Antibody Variants Against the HigA Antidote Protein

The target is a HigA-family addiction module antidote protein from Enterobacteriaceae: MKLSLKIKYSKIDECEVAMTTMKARPSSVADILLNEYLKPLAMSSRDLANLMGVPYSRIDDILRHSKNISNREGELLSKIFNTDSDFWIKLQENYINHTCKFHK

The starting binder is an antibody Fv, made of heavy-chain and light-chain variable domains: VH: QVQLQQSGPRLVRPSQTLSLTCAISGDSISSRVYWWSWIRQSPSRGLEWLGRTVVFVIRLDDYAVSVKSRITVNPDTSRNQFTLQLNSVTPEDTALYYCARVKFSEFKASRYFDYWGQGTLVTVSS VL: QSALTQPASVSGSPGQSITISCTGTSSDVGNGNRVSWYQQHPDKAPKVLLYEVSKRPSGVSSRFSGSKSGNTASLTISGLQAEDQADYHCSSYDSDNNVVFGGGTKLTVL

Modelled complex:
Amino acid sequence: MKLSLKIKYSKIDECEVAMTTMKARPSSVADILLNEYLKPLAMSSRDLANLMGVPYSRIDDILRHSKNISNREGELLSKIFNTDSDFWIKLQENYINHTCKFHK
Amino acid sequence: QVQLQQSGPRLVRPSQTLSLTCAISGDSISSRVYWWSWIRQSPSRGLEWLGRTVVFVIRLDDYAVSVKSRITVNPDTSRNQFTLQLNSVTPEDTALYYCARVKFSEFKASRYFDYWGQGTLVTVSS
Amino acid sequence: QSALTQPASVSGSPGQSITISCTGTSSDVGNGNRVSWYQQHPDKAPKVLLYEVSKRPSGVSSRFSGSKSGNTASLTISGLQAEDQADYHCSSYDSDNNVVFGGGTKLTVL
């Protein structure tokens, strides 16, 4: 099984997704940030806010309310977690595109 | 009680590297997220922020544009200190140099320098 | 240049109130609560007086107060005392967390 949870980028079908092949919904920035980075590194949301130089409520918006990140925030996350510079923004775009298809 | 103790040479020749050390007592450089900064003061420019480092799980550095090509701020977790290295100095770099800790407010993560070192007057002269 | 604008000097008599201004831009002083103030006596390191525009750390007298309107912050010292004679610096930061300081204000207590 390929990294079988891979998101089908670019696939568009008039608000329909191939539900019969059932793929995991693409992970949100919040899901990846919390489960793949904060938890394994024992880094609190306050620690992340302080590293990013943003209010604590802003990290809560991202993690608990799934608010979109800015390009600047994506760059900061890439530096903090040593990812590709566009990783977080692409992750967000993929999530948004999948959700947009469902709502159409 | 958190204290920042500075050390380093007070006279540096033009084109050489200025190197200063800030030793931290009463807290750990890496146990919590604080930004560890260097600031200098001269009659002509007043207080001037030079840069900072943070070490918590990972290391991040940020530098002022005016010195970015010449500056490095290095944390040393084993000695609980951080250093300023400023390359290719000129007489314009003559100043009183301070290290300082940045603290974040409880609710808004607003930033201020809560502890300062005693200052080191560095003269750049032939 | 990114320096914040402060008057070079101010003076007052014991018991009076004085105000020191600090003018920046919409990116720093005018953006949220990004202003702090530092007192510096001769041959001493600066010491924080106010952060978040108007909040006092423990141990700072209530005679020191702060406010902001638009891109201008103000430090007010009431009940002026001889030991208030010092240099006063404002500071702010932009969205990239670049720090800027004012040019400093020398307060003379007459």

The site centers on target residues M43 through Y56, where helical R46, D47, A49, N50, L51 and M52 lead into a loop of G53, V54 and P55. Target R72, K79 and I80, also helical, complete a surface that mixes charged and hydrophobic groups. Numbering is sequential along each chain rather than following an antibody scheme. All structures and binding effects here are computed, and nothing has been measured.

The first design makes heavy-chain W35Y in the CDR-H1 loop. The starting antibody, our initial running best, has no reliable modelled pose, so we cannot say what any of its residues touch. The mutant scores below it. Its pose is uncertain too, leaving the cost of the smaller aromatic side chain unexplained.

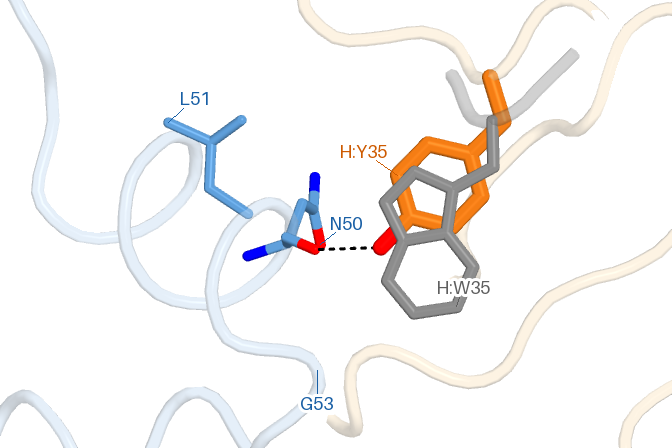
Heavy-chain W35Y, with the old side chain in gray, the new one in orange, and target N50, L51 and G53 in blue. Each close-up shows one of several predicted models, with close polar atoms joined by dashes; the text goes by what most predictions agree on, which may be fewer bonds.

Next, heavy-chain V33I enlarges a CDR-H1 side chain while heavy-chain L60N makes a CDR-H2 position polar. Together they are predicted to weaken binding. No dependable pose emerges, and neither mutation can be blamed alone.

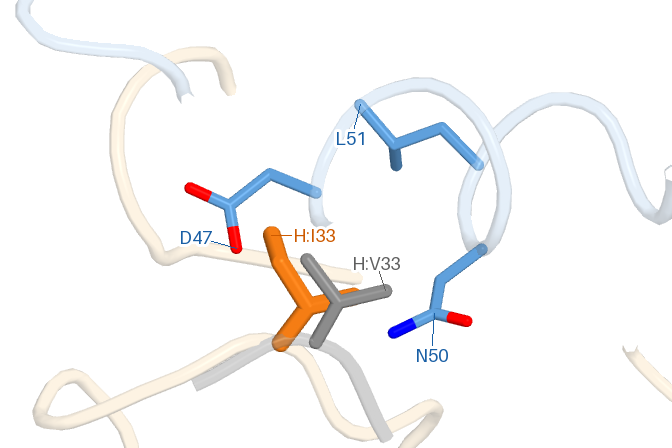
Heavy-chain V33I with target D47, N50 and L51.

Heavy-chain L60F replaces the same leucine with an aromatic residue. It scores about level with the running best and is not kept. The position may tolerate different hydrophobic shapes, though the pose remains unresolved.

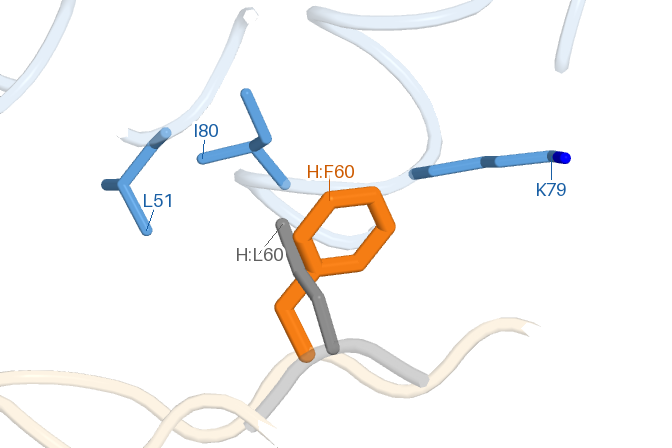
Heavy-chain L60F with target L51, K79 and I80.

In CDR-H3, heavy-chain S105H and E106R add a ring and reverse a charge. This design scores below the running best, with no trustworthy contacts to say why.

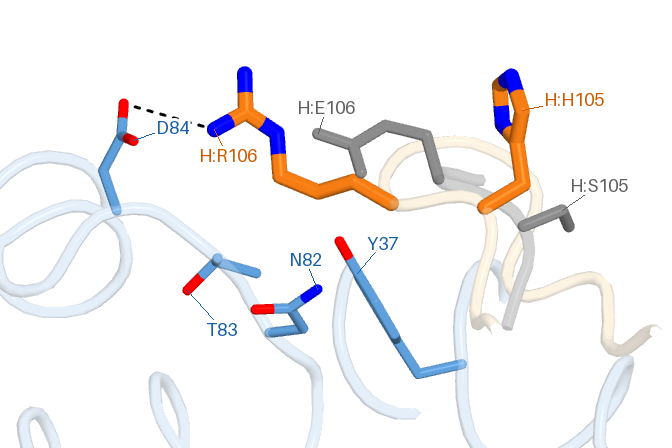
Heavy-chain S105H and E106R with target Y37, N82, T83 and D84, the old binder overlaid on the new pose.

Heavy-chain A109M lengthens a CDR-H3 side chain, and light-chain D96T removes a negative charge from CDR-L3. The pair is predicted to weaken binding. Placement stays uncertain, and the two effects cannot be separated.

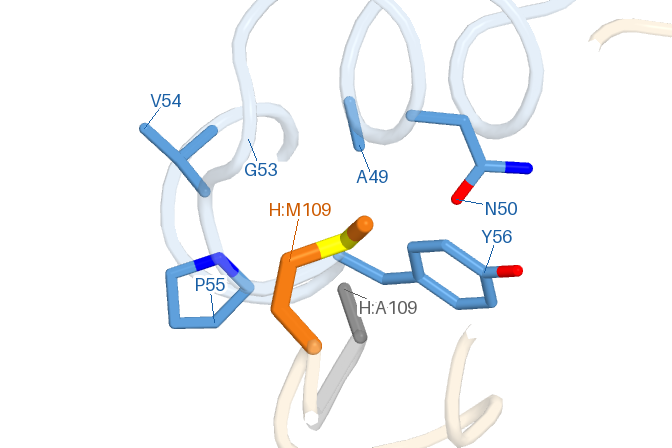
Heavy-chain A109M with target A49, N50 and G53 through Y56.

Another CDR-H3 design combines heavy-chain A109N and R111W, adding an amide and trading a positive charge for a bulky ring. It falls below the running best, again without a clear pose to interpret.

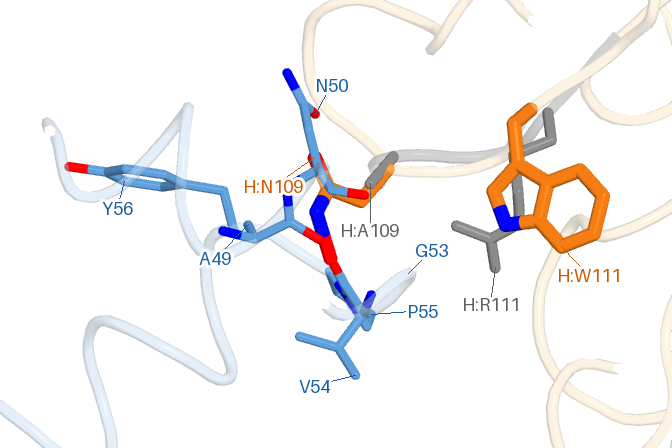
Heavy-chain A109N and R111W with target A49, N50 and G53 through Y56.

Heavy-chain R111E changes that arginine alone, from positive to negative. Binding is predicted to weaken. The arginine seems to offer something glutamate lacks, but the model is too unsure to show what.

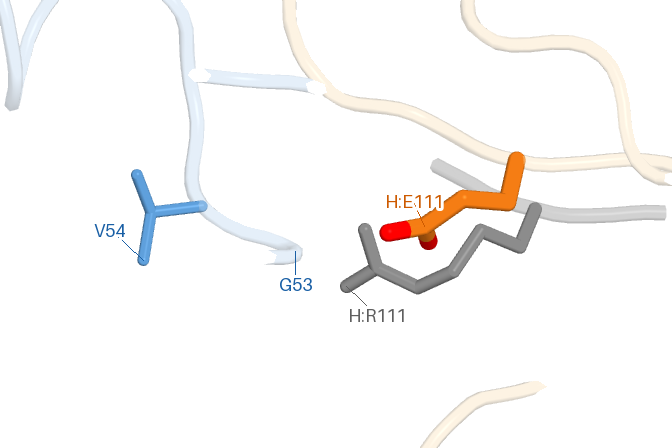
Heavy-chain R111E with target G53 and V54.

Heavy-chain E106R returns, now with light-chain N97P, which constrains the CDR-L3 backbone. The result scores below the running best and has no settled pose. Both designs containing E106R have lost ground, though neither isolates it.

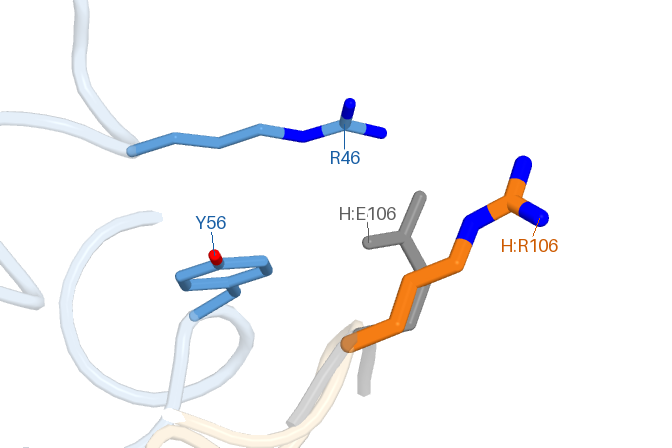
Heavy-chain E106R with target R46 and Y56.

In CDR-H2, heavy-chain I58L moves a side-chain branch one carbon farther from the backbone. It is predicted to weaken binding. Size is unchanged, so shape may matter, although no reliable contacts back this up.

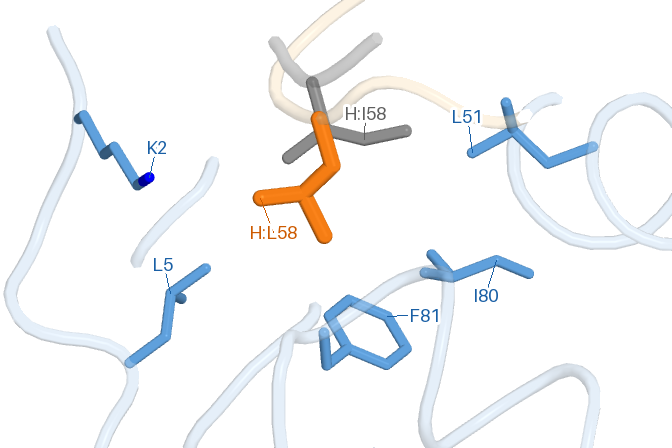
Heavy-chain I58L with target K2, L5, L51, I80 and F81.

Heavy-chain L60D puts an acid in CDR-H2, and heavy-chain A109F puts an aromatic ring in CDR-H3. The combination scores below the running best, and its placement is too doubtful to explain the loss. Each enlargement of A109 so far has come with a second mutation, so any preference for alanine is tentative.

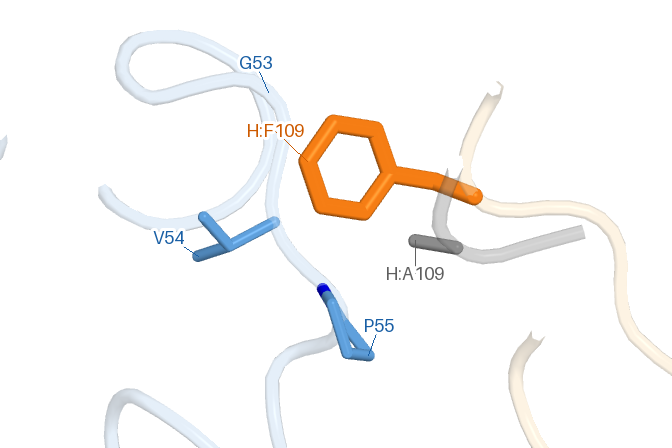
Heavy-chain A109F with target G53, V54 and P55, the old binder overlaid on the new pose.

Heavy-chain V57P replaces a CDR-H2 valine whose contacts are likewise unknown. The design scores above the start and becomes the running best. It has a credible pose, with the proline resting against target M43 and L51. Proline's nonpolar ring suits these hydrophobic partners, and its restricted backbone may hold CDR-H2 in a shape that fits them.

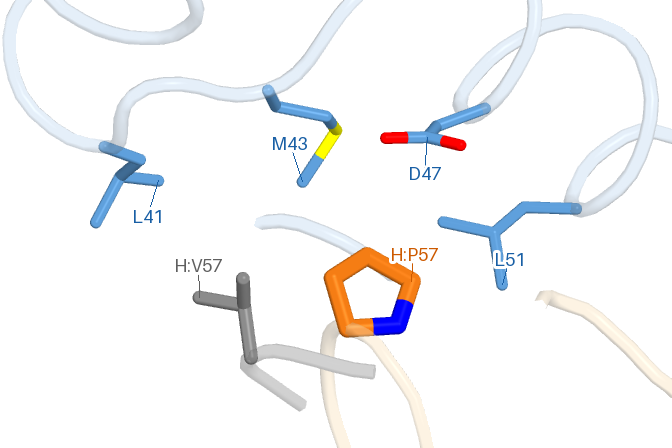
Heavy-chain V57P with target L41, M43, D47 and L51.

With the proline in place, heavy-chain F104Q changes a CDR-H3 phenylalanine that lies against target N50. This mutation is predicted to strengthen binding and is carried forward. The glutamine keeps that contact and also reaches target G53. Elsewhere, heavy-chain E106 gains a salt bridge with target R46, the backbone of heavy-chain V33 hydrogen bonds to target N50, and heavy-chain P57 meets target D47, while a backbone hydrogen bond between heavy-chain F107 and target Y56 is lost. A flexible amide probably suits this polar helix end better than a greasy ring, letting the surrounding loops settle.

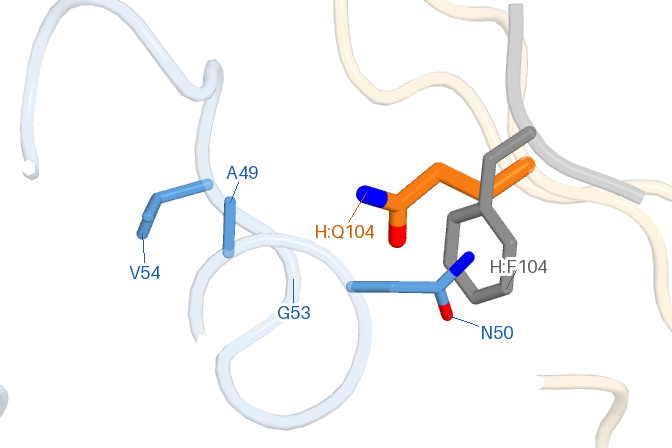
Heavy-chain F104Q with target A49, N50, G53 and V54.

Heavy-chain R111K keeps the positive charge of an arginine that hydrogen bonds to the backbone of target N50. The design scores below the running best. Lysine loses the bond and only grazes target G53, suggesting that arginine's reach and hydrogen-bonding geometry matter beyond its charge.

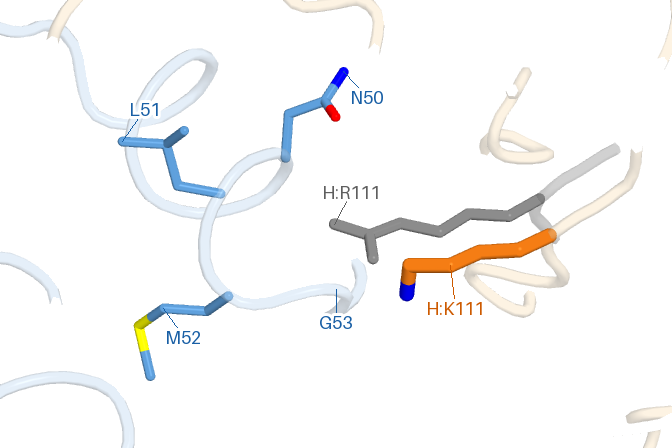
Heavy-chain R111K with target N50, L51, M52 and G53.

The next design pairs heavy-chain I58V with heavy-chain F107D. The isoleucine sits against target M43, L51 and I80, whereas the phenylalanine just brushes target P55. Binding is predicted to strengthen, and both mutations join the running best. Valine touches the same three residues more lightly, and aspartate stays at the edge of target P55, so the contacts do not explain the gain. Replacing a little-used aromatic ring with a water-friendly group may help, as may easing the fit at position 58, but neither mutation can take the credit alone.

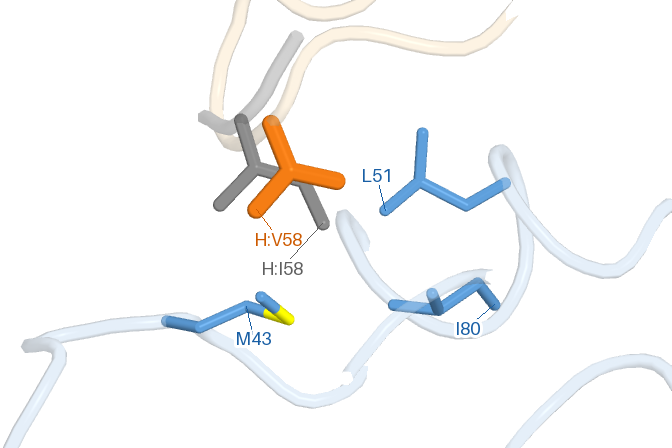
Heavy-chain I58V with target M43, L51 and I80.

Heavy-chain V58G then removes that valine side chain, with its light contacts to target M43, L51 and I80. The design scores far below the running best. Glycine makes no lasting contact, and the pose shifts. Heavy-chain R32 picks up a salt bridge with target D47 and a hydrogen bond to the backbone of target A42, but heavy-chain V33 loses its hold on target D47 and N50. Valine and isoleucine both branch close to the backbone, unlike leucine or glycine, and may therefore help brace the loop.

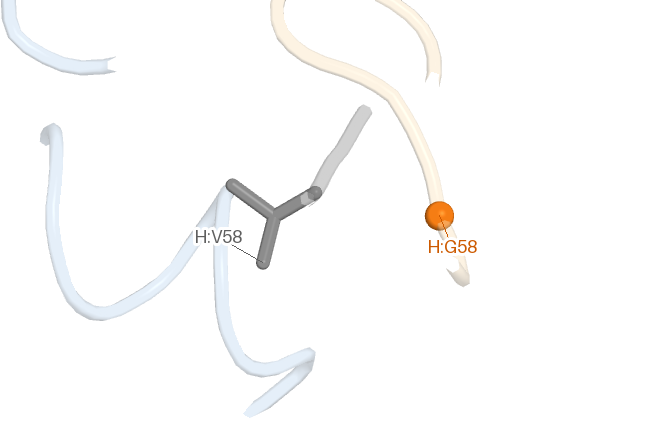
Heavy-chain V58G, with the old binder overlaid on the new pose and no target residue close enough to draw.

Heavy-chain V33P replaces a valine that contacts target D47, N50 and L51 and hydrogen bonds to N50 through its backbone. Predicted binding is about unchanged, and the running best keeps valine. Proline retains the bond and packing with target N50 but not the other two contacts. Heavy-chain L60 now meets target L51, while heavy-chain Q104 stops leaning on target N50. The gains and losses may roughly cancel.

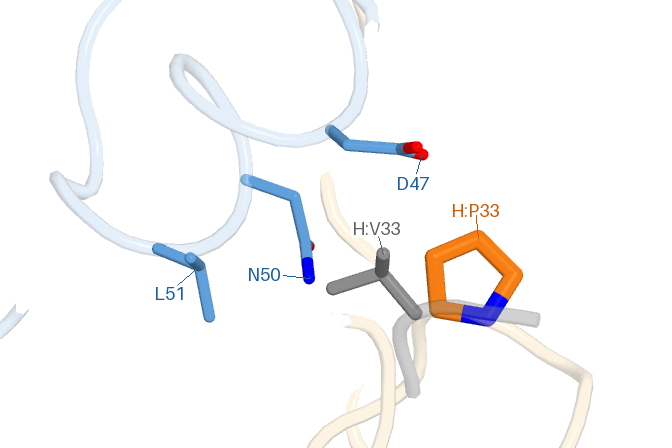
Heavy-chain V33P with target D47, N50 and L51.

Heavy-chain R111N puts a short, neutral amide in place of the arginine bonded to the backbone of target N50. It is predicted to weaken binding greatly. Asparagine has no steady partner, and heavy-chain Q104 loses both its hydrogen bond to the backbone of target A49 and its contact with target G53. New packing of heavy-chain L60 on target L51 and heavy-chain A109 on target G53 does not make up for this. With glutamate and lysine also falling short, arginine seems to help anchor CDR-H3 at the helix end.

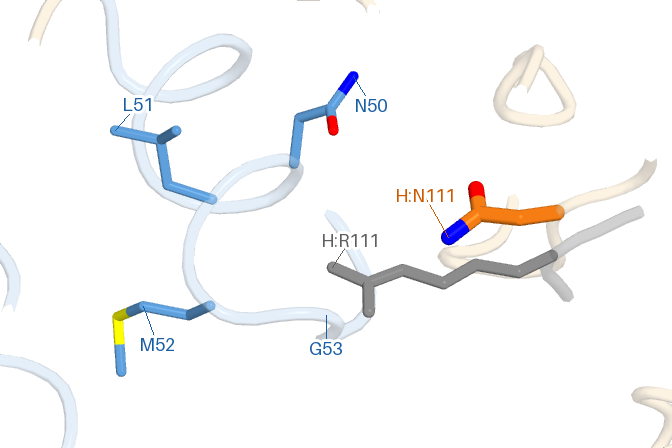
Heavy-chain R111N with target N50, L51, M52 and G53.

Heavy-chain V54L adds a carbon to a CDR-H2 side chain that rests on target L51. The design scores far below the running best and no longer has a reliable pose. Leucine may crowd a snug spot or distort the loop, though there are no dependable contacts to confirm either.

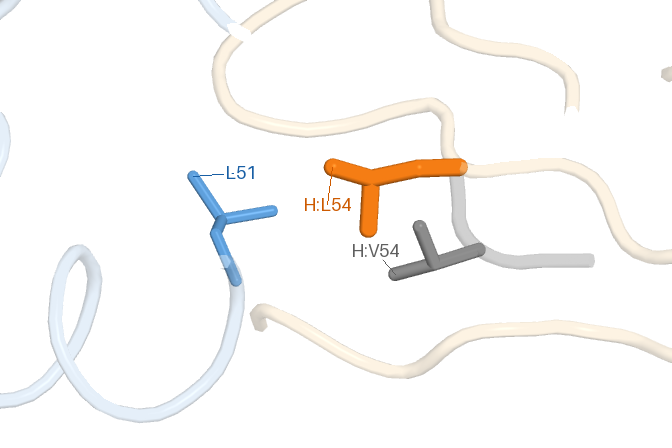
Heavy-chain V54L with target L51.

The best design overall carries heavy-chain V57P, I58V, F104Q and F107D. It scores far above the start, and its interface is predicted with moderate confidence.

Its sequence is: VH: QVQLQQSGPRLVRPSQTLSLTCAISGDSISSRVYWWSWIRQSPSRGLEWLGRTVVFPVRLDDYAVSVKSRITVNPDTSRNQFTLQLNSVTPEDTALYYCARVKQSEDKASRYFDYWGQGTLVTVSS VL: QSALTQPASVSGSPGQSITISCTGTSSDVGNGNRVSWYQQHPDKAPKVLLYEVSKRPSGVSSRFSGSKSGNTASLTISGLQAEDQADYHCSSYDSDNNVVFGGGTKLTVL

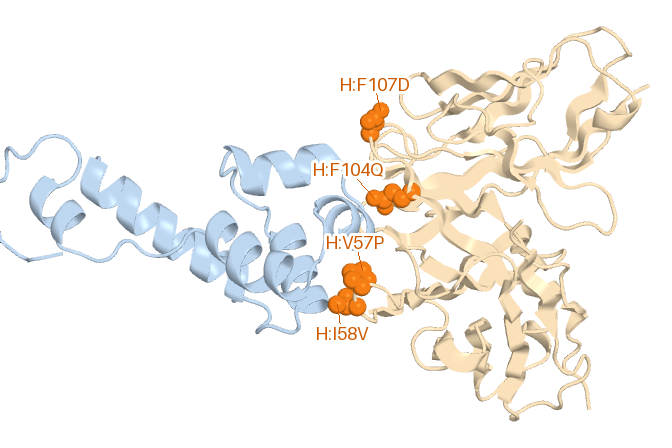
The final complex, with the target in pale blue, the binder in pale orange and the side chains that differ from the start as orange spheres.

For this target, the predictions favor a closely fitted hydrophobic surface around target L51, supplied by heavy-chain V33, W35, V54 and P57. The proline also covers target M43, while heavy-chain W35 and the V33 backbone hydrogen bond to target N50. Nearby, they favor valine or isoleucine at heavy-chain 58, and heavy-chain L60 lies against target K79 and I80. Target K79 also forms a salt bridge with heavy-chain D62 and a hydrogen bond with the heavy-chain D61 backbone, and the light-chain D96 backbone bonds to target R72.

In CDR-H3, the predictions favor polar side chains with reach. Heavy-chain Q104 bonds to the backbone of target A49 and V54, heavy-chain R111 bonds to that of target N50, and heavy-chain E106 pairs with target R46, while the small heavy-chain A109 fits against target V54 and P55. The clearest things to avoid on the heavy chain are leucine at 54, glycine or leucine at 58, tyrosine at 35 and replacing R111. Reversing the charge of E106 or enlarging A109 also looks unfavorable, though that evidence comes only from paired mutations.